Target, a glycosyltransferase from Actinomycetes: MSVAAVVVSYNRLDYLKKCLKALEEQTRPLDEIIVVENGSTDGSADYIRQNHPGITLFETGANLGGAGGFAWGVEIALKHGHSSAWLMDDDAEPRKDALAPLLEAMESEPRPGFAAPLVEDDKGDIVQGNLPTISTDPLAQLRAQKLGGIALAHATFVGVLVDLKLAATMPLPHADFFIWFDDVEYTKRLARASFGVHVVNARMKHPNNAGVLDMGGRLYYYLRNQLWITRLNPRPWSLTQRPIFRLAELLVLALRQFRVASNKTLWLSSSLRGLSEGLLRLPTARRPGELLDSLPSDKRNRLAAWP

Starting design, a 65-residue minibinder: MSRSIKLYMIKIYREYANQLAWQYNKYKDDAEGMFADGWTEENHQGWKDTVALYNRKIRALEASL

Structure prediction before any mutation:
Amino acid sequence: MSVAAVVVSYNRLDYLKKCLKALEEQTRPLDEIIVVENGSTDGSADYIRQNHPGITLFETGANLGGAGGFAWGVEIALKHGHSSAWLMDDDAEPRKDALAPLLEAMESEPRPGFAAPLVEDDKGDIVQGNLPTISTDPLAQLRAQKLGGIALAHATFVGVLVDLKLAATMPLPHADFFIWFDDVEYTKRLARASFGVHVVNARMKHPNNAGVLDMGGRLYYYLRNQLWITRLNPRPWSLTQRPIFRLAELLVLALRQFRVASNKTLWLSSSLRGLSEGLLRLPTARRPGELLDSLPSDKRNRLAAWP
Amino acid sequence: MSRSIKLYMIKIYREYANQLAWQYNKYKDDAEGMFADGWTEENHQGWKDTVALYNRKIRALEASL
Repeated sequence: MSVAAVVVSYNRLDYLKKCLKALEEQTRPLDEIIVVENGSTDGSADYIRQNHPGITLFETGANLGGAGGFAWGVEIALKHGHSSAWLMDDDAEPRKDALAPLLEAMESEPRPGFAAPLVEDDKGDIVQGNLPTISTDPLAQLRAQKLGGIALAHATFVGVLVDLKLAATMPLPHADFFIWFDDVEYTKRLARASFGVHVVNARMKHPNNAGVLDMGGRLYYYLRNQLWITRLNPRPWSLTQRPIFRLAELLVLALRQFRVASNKTLWLSSSLRGLSEGLLRLPTARRPGELLDSLPSDKRNRLAAWP
Repeated sequence: MSRSIKLYMIKIYREYANQLAWQYNKYKDDAEGMFADGWTEENHQGWKDTVALYNRKIRALEASL
């Protein structure tokens, strides 16, 4: 069973160096390391070419956000025929023994759709923003118990191991999210088609950004993407998970953001755009192969080739 | 392992064990209910074994605090 790491890289060269070193030092060696380079200006692409010639480097040519980066990374990992993909940002640093227990879970019967690690900061404390969500699906719970694990409804893209056999049957991560909640949406799909499992013995180090009170223009993505998750994963039997109730919760959040917003005009435009697009549009679904097909044939053929 | 990680693991193991115990009690007598095809004697014993397992994990973590 082959496993590829997917790293989305954007203007964090010092973190990227640590990330790539930790990937190369895994006690269970990776079969490929794929870096999706999102248009950095700090020398990240040149560093990879000069210091890691064995790494598959794909330069998107622009900042596509984390969502666009992971869409391309999963696309390439699928094309190269890997059985699983290990997804992370360039500021993640897996512990040396993180991959082995994730892969053990992925190779078990029943096979999970994803396996998620425990994310800690530099002090060894929990990173709250990366905590996964425990599943309440009884069948998922029964399947996870056979692995000695905890069933998950979804997780973040900080060290999650994804079943690529399952991923091949559904759309890629939605690049249109740009930032935030692409991971929640994608891992929810994997859990619905199979189940997710929490592997607490696998440890990922990641910065603990305790929160930015004023989201600024990023409020647009927060509001839009939360509505998109709700519409893409409807729960009609639950009043609190219907789009109307989600909208009410998001209106309250927008009002809380108003209190801390330094630029009130930006708050208004971001709120109106986020809510309107969240209600009136959906992300464009891209199936495996469609991103590669968008490239000129010479680039497509070079990127599709893997020894 | 830091104290905050131990406390997190105790919390999630306890929440999970409680959910399993609640579902077991909810569905143990409902052979024709929501999970009729999935509710077997093997799953019945699996629920009990899993609750016991996570309670042992909780006790070990608490002792190491």

The site combines a helical stretch of the target (P138, L139, Q141, L142, Q145) with a largely hydrophobic surface of strands and loops (including L118, I126, L131, I134, I150, H198 and V200). Binder helix 1 runs across both, while helix 3 meets L142, Q145 and I150. All structures and binding changes here are computed, and none has been checked by experiment.

With M1Y and Q19E, predicted interaction with the target is about the same. At the binder's N-terminus, M1 only grazes target R203, whereas Y1 rests against N201 and hydrogen bonds to it. In helix 1, position 19 trades a hydrogen bond to target Q141 for packing on T136. Gains and losses may cancel, and the starting design stays.

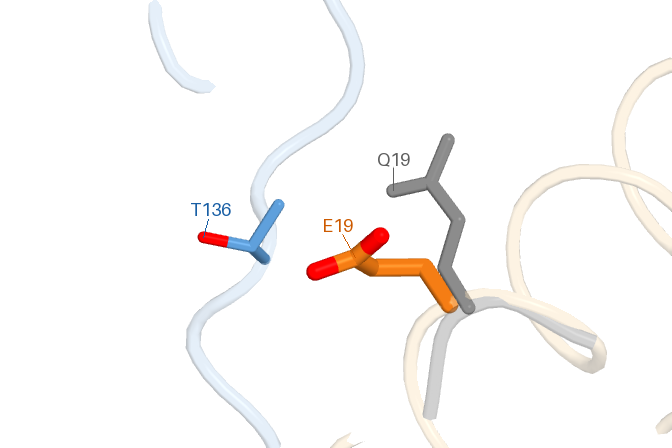
Q19E near target T136, with the old binder laid onto the new pose (old side chain gray, new one orange, target residues blue). The close-ups each come from a single predicted structure, whose polar contacts are dashed; the text follows the consensus of the predictions, so the two can differ.

Introducing Y8I and Q19Y into helix 1 sharply lowers predicted affinity. Binder Y8 normally lies against target L118, I126 and L131 and hydrogen bonds to H198. The variant cannot be placed reliably, so its contacts are unknown. Losing the ring and hydroxyl at position 8 is a plausible cause, though Q19Y may contribute. Both are dropped.

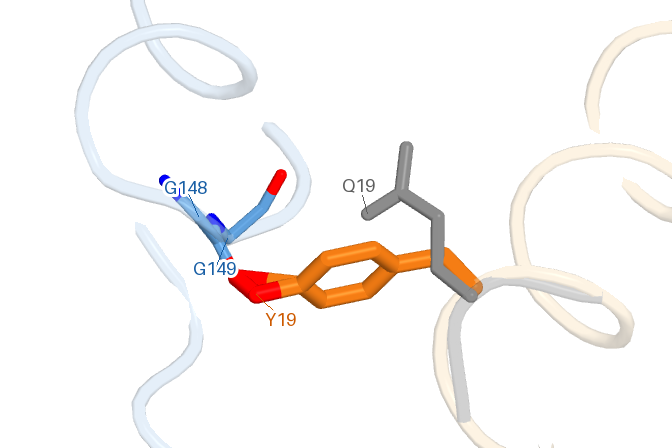
Q19Y with target G148 and G149, the old binder laid onto the new pose.

For W39Y and W47M, the computed change in binding is a large increase. Binder loop residue W39 has no stable contact, but Y39 reaches target P138 and L139. In helix 3, M47 keeps the contact that W47 makes with L142. The smaller side chains may fit the target helix better, although their contributions cannot be separated. This becomes the best design so far.

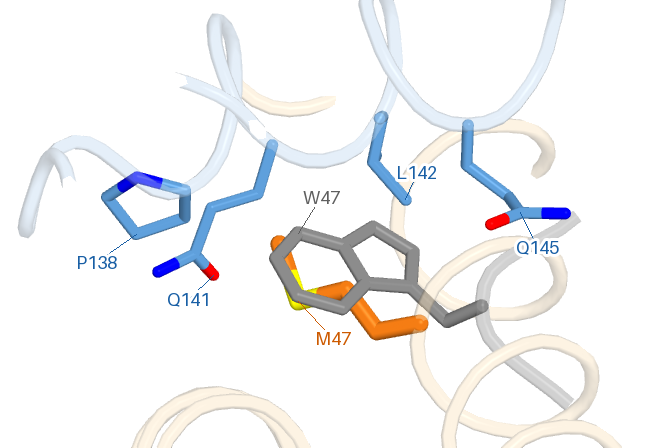
W47M beside target P138, Q141, L142 and Q145.

N43L with T50F, both in helix 3, reduces modelled engagement relative to that design. Binder N43 touches target L139 and L142, while L43 keeps only L142. F50 adds L142 to the Q145 contact that T50 makes, but binder Q19 and L20 lose their contacts with Q141. The added bulk may disturb the neighbouring helix, and neither mutation is kept.

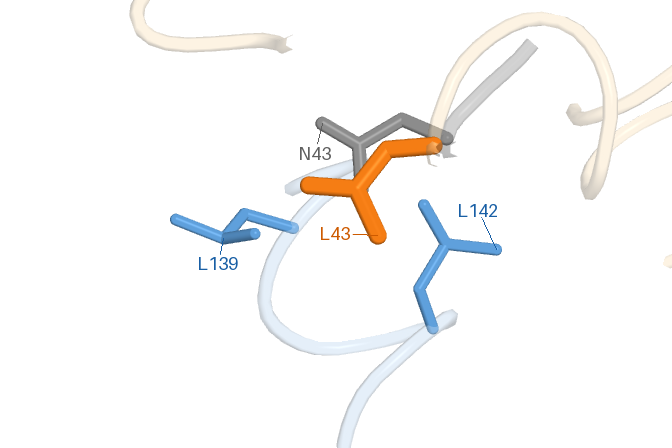
N43L beside target L139 and L142.

Introducing L53Y and Y54H, further along helix 3, is expected to lower binding. Binder L53 and Y54 both pack against target Q145, and Y54 also hydrogen bonds to it and touches I150. Afterwards, Y53 has no lasting contact and H54 retains only I150. Releasing Q145 is a possible explanation, and the pair is set aside.

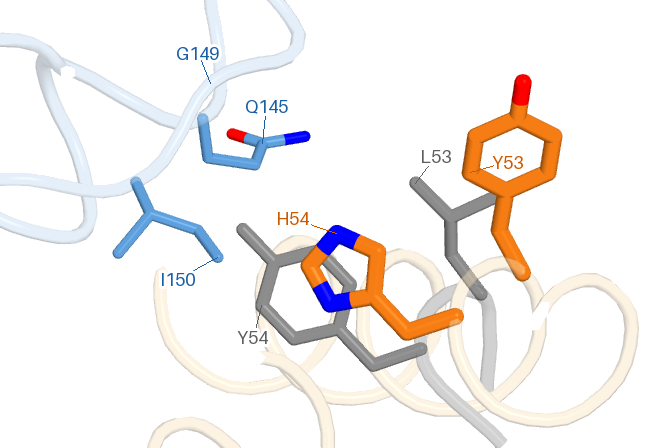
L53Y and Y54H with target Q145, G149 and I150.

Under the Y8V and Y39M variant, interaction is predicted to be strongly disfavoured. It removes the binder tyrosines that cover the target's H198 patch and its P138 and L139, and no trustworthy pose emerges. Either loss could matter, but this second collapse involving Y8 suggests that it is an anchor. Neither mutation goes forward.

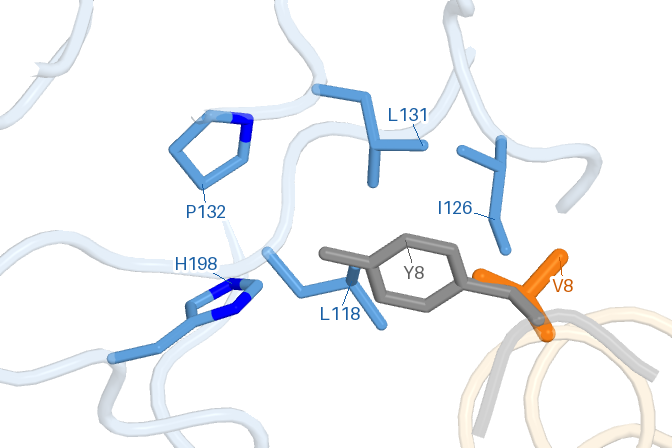
Y8V with target L118, I126, L131, P132 and H198.

Putting M47V alone into helix 3 lowers predicted affinity. Methionine reaches target L142, while valine makes no consistent contact, and binder L20 also slips off P138. Valine is probably too short here, and its branched side chain is less comfortable in a helix. M47 stays.

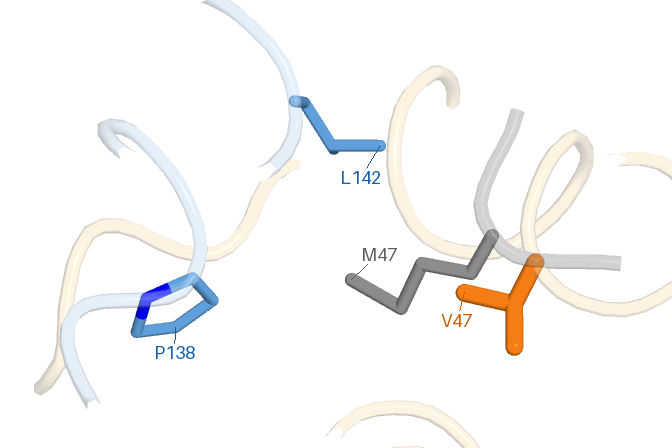
M47V near target P138 and L142.

For Q19L alone, the computed change is a decrease in binding. Leucine packs against target T136 and Q141 but cannot make glutamine's hydrogen bond to Q141, and binder L20 again loses P138. In this background, the new packing apparently does not repay those losses, so Q19 is retained.

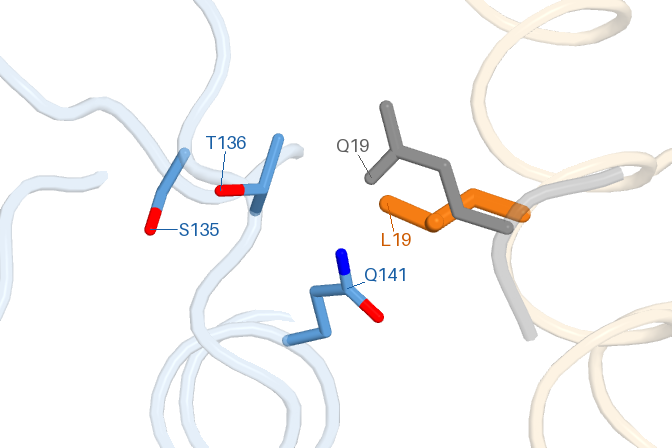
Q19L beside target S135, T136 and Q141.

Y16V, in helix 1, greatly improves modelled engagement over the best design so far. Binder Y16 touches target I134, Q141, I150 and A151 and hydrogen bonds to the A151 backbone; V16 keeps just Q141 and I150. Elsewhere, binder E15 gains I134 and M47 gains P138, while S2, S4 and Q19 lose hydrogen bonds. The contacts alone do not explain the gain, though the ring may have crowded the interface. V16 is carried forward.

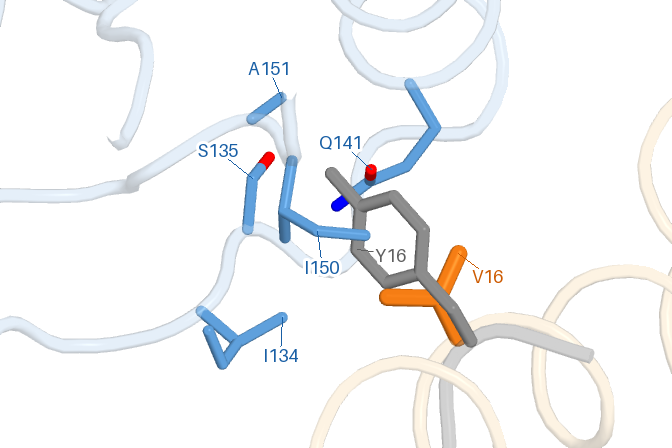
Y16V among target I134, S135, Q141, I150 and A151.

Introducing I5Q and I12L in helix 1 is expected to leave binding about level. Binder I5 packs against target L118 and R203. Q5 touches L118 and I126 and hydrogen bonds to E120, R203 and the G124 backbone, while L12 keeps isoleucine's contacts with I134 and I150. The new bonds may only repay the cost of removing water from polar groups. Neither is adopted.

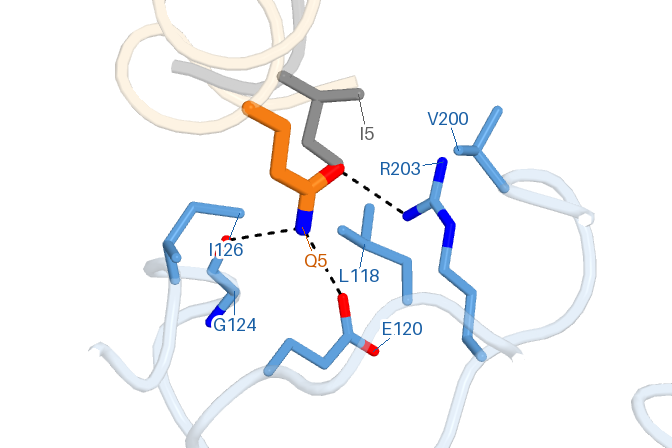
I5Q with target L118, E120, G124, I126 and R203.

With I12R and Q23R, both in helix 1, predicted interaction is essentially unaffected. R12 still packs against target I134 and I150, presumably through its aliphatic stem, and adds a hydrogen bond to the P132 backbone. R23 touches P138 as glutamine does, while binder M47 loses L142. The best design so far is unchanged.

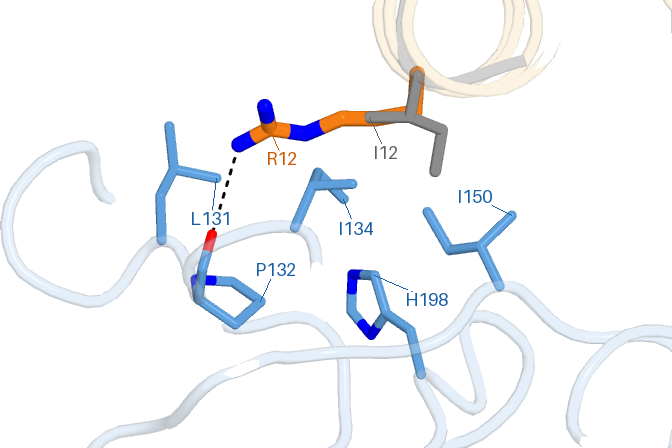
I12R among target L131, P132, I134, I150 and H198.

Introducing Q19L together with Q23Y raises predicted affinity. The partners stay the same, target T136 for position 19 and P138 for position 23, while binder N43 gains L142 and M47 loses it. Why does Q19L fare differently this round? Since Y16V, Q19 has no hydrogen bond to Q141 left to lose, so leucine may cost less. A tyrosine ring also tends to stack well on proline. Neither explanation is tested separately, and both mutations go forward.

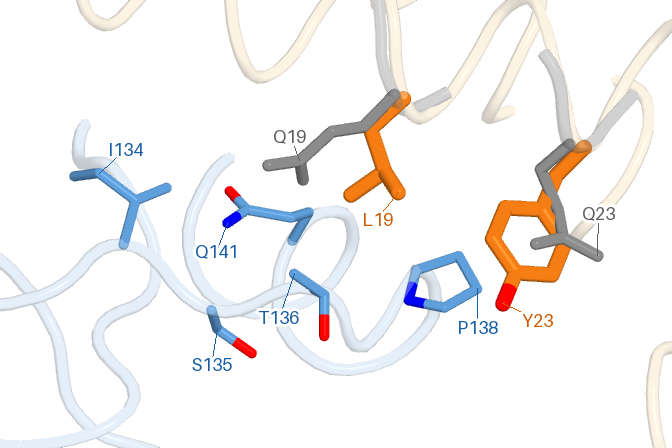
Q19L and Q23Y with target I134, S135, T136, P138 and Q141.

For I5P and Y54Q, computed binding shows no clear change. Near the start of helix 1, P5 keeps target I126 but loses L118. Q54 gives up tyrosine's packing on Q145 and I150 and its hydrogen bond to the G149 backbone. New hydrogen bonds from binder S2 and S4 to the target backbone may compensate. The pair is not kept.

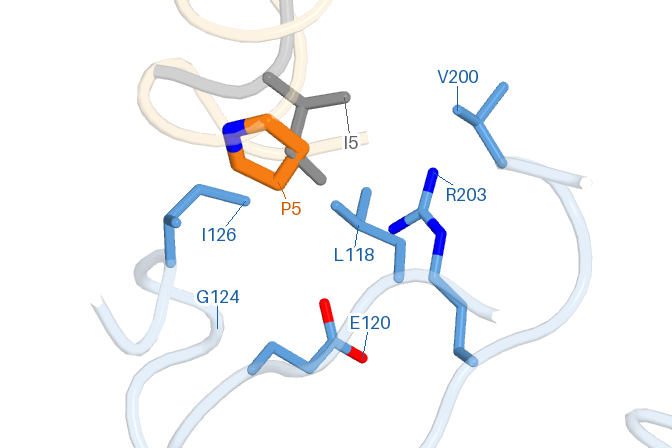
I5P with target L118, E120, G124, I126 and R203.

Y13M with E15Q, in helix 1, gives modelled engagement comparable to the best design so far. M13 covers target I150 as tyrosine does, suggesting that the ring is dispensable. Q15 settles against I134, which E15 only brushes, while binder Y54 loses I150. Neither is carried forward.

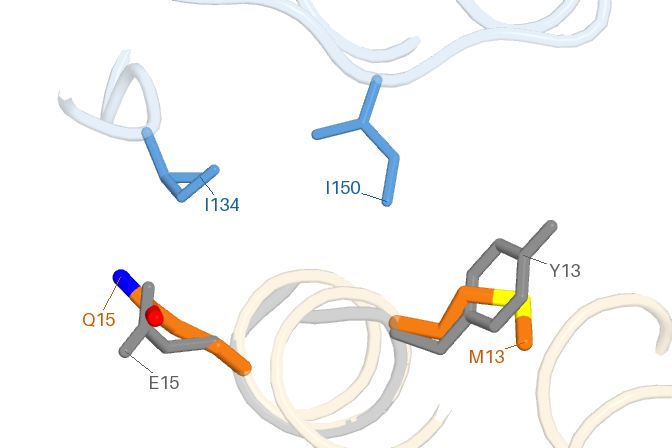
Y13M and E15Q beside target I134 and I150.

Introducing M9F and L20F in helix 1 is predicted to lower binding. F9 adds target L118 to methionine's V200 contact, and F20 adds L142 to leucine's P138 and Q141. However, binder N43 loses L139, and L53 and Y54 lose Q145. The larger rings may push helix 3 away, and both are dropped.

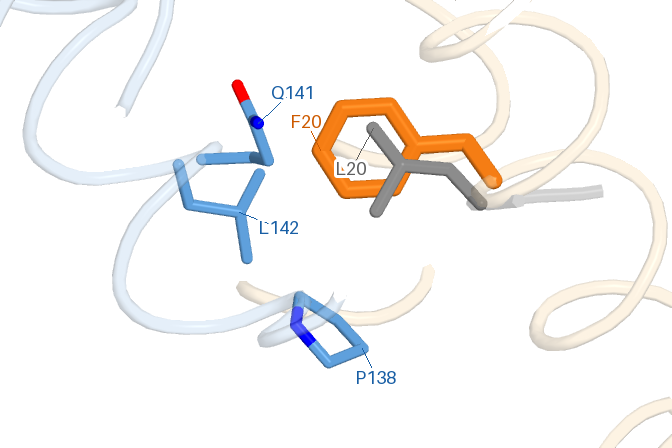
L20F beside target P138, Q141 and L142.

The best design overall carries Y16V, Q19L, Q23Y, W39Y and W47M, and is predicted to bind far better than the start: MSRSIKLYMIKIYREVANLLAWYYNKYKDDAEGMFADGYTEENHQGMKDTVALYNRKIRALEASL

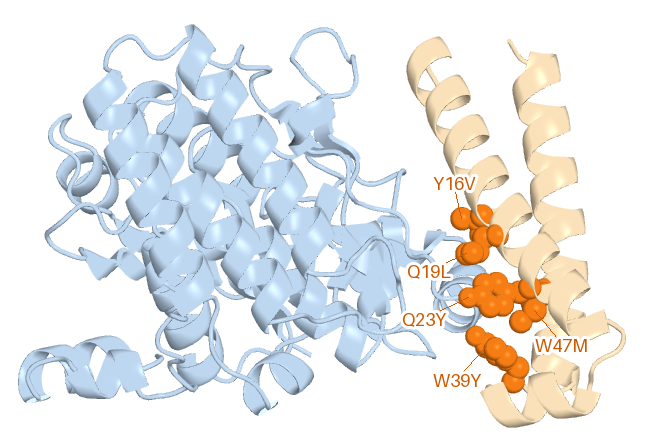
The final complex, with the target pale blue, the binder pale orange and side chains that differ from the start as orange spheres.

For this target, the predictions favour a mostly hydrophobic face on binder helix 1, with carefully sized side chains. That means tyrosine at 8, against target L118, I126, L131 and H198, and a small hydrophobic residue such as valine at 16, against Q141 and I150. With V16 present, L19 and Y23 together suit T136 and P138. Around the target helix, the models favour binder Y39 paired with M47, supported by L20 and N43, with T50, L53 and Y54 along Q145.

Binder positions 5, 12, 13 and 15 look tolerant, and extra hydrogen bonds at 5 or 12 bring no predicted gain in the pairs tried. The predictions argue against valine at 47, leucine at 19 while glutamine still bonds to Q141, and the pairs that put a smaller aliphatic residue at 8. They also disfavour L53Y with Y54H, N43L with T50F, and M9F with L20F. In those last two pairs, the larger rings gain local contacts while other parts of the interface lose theirs.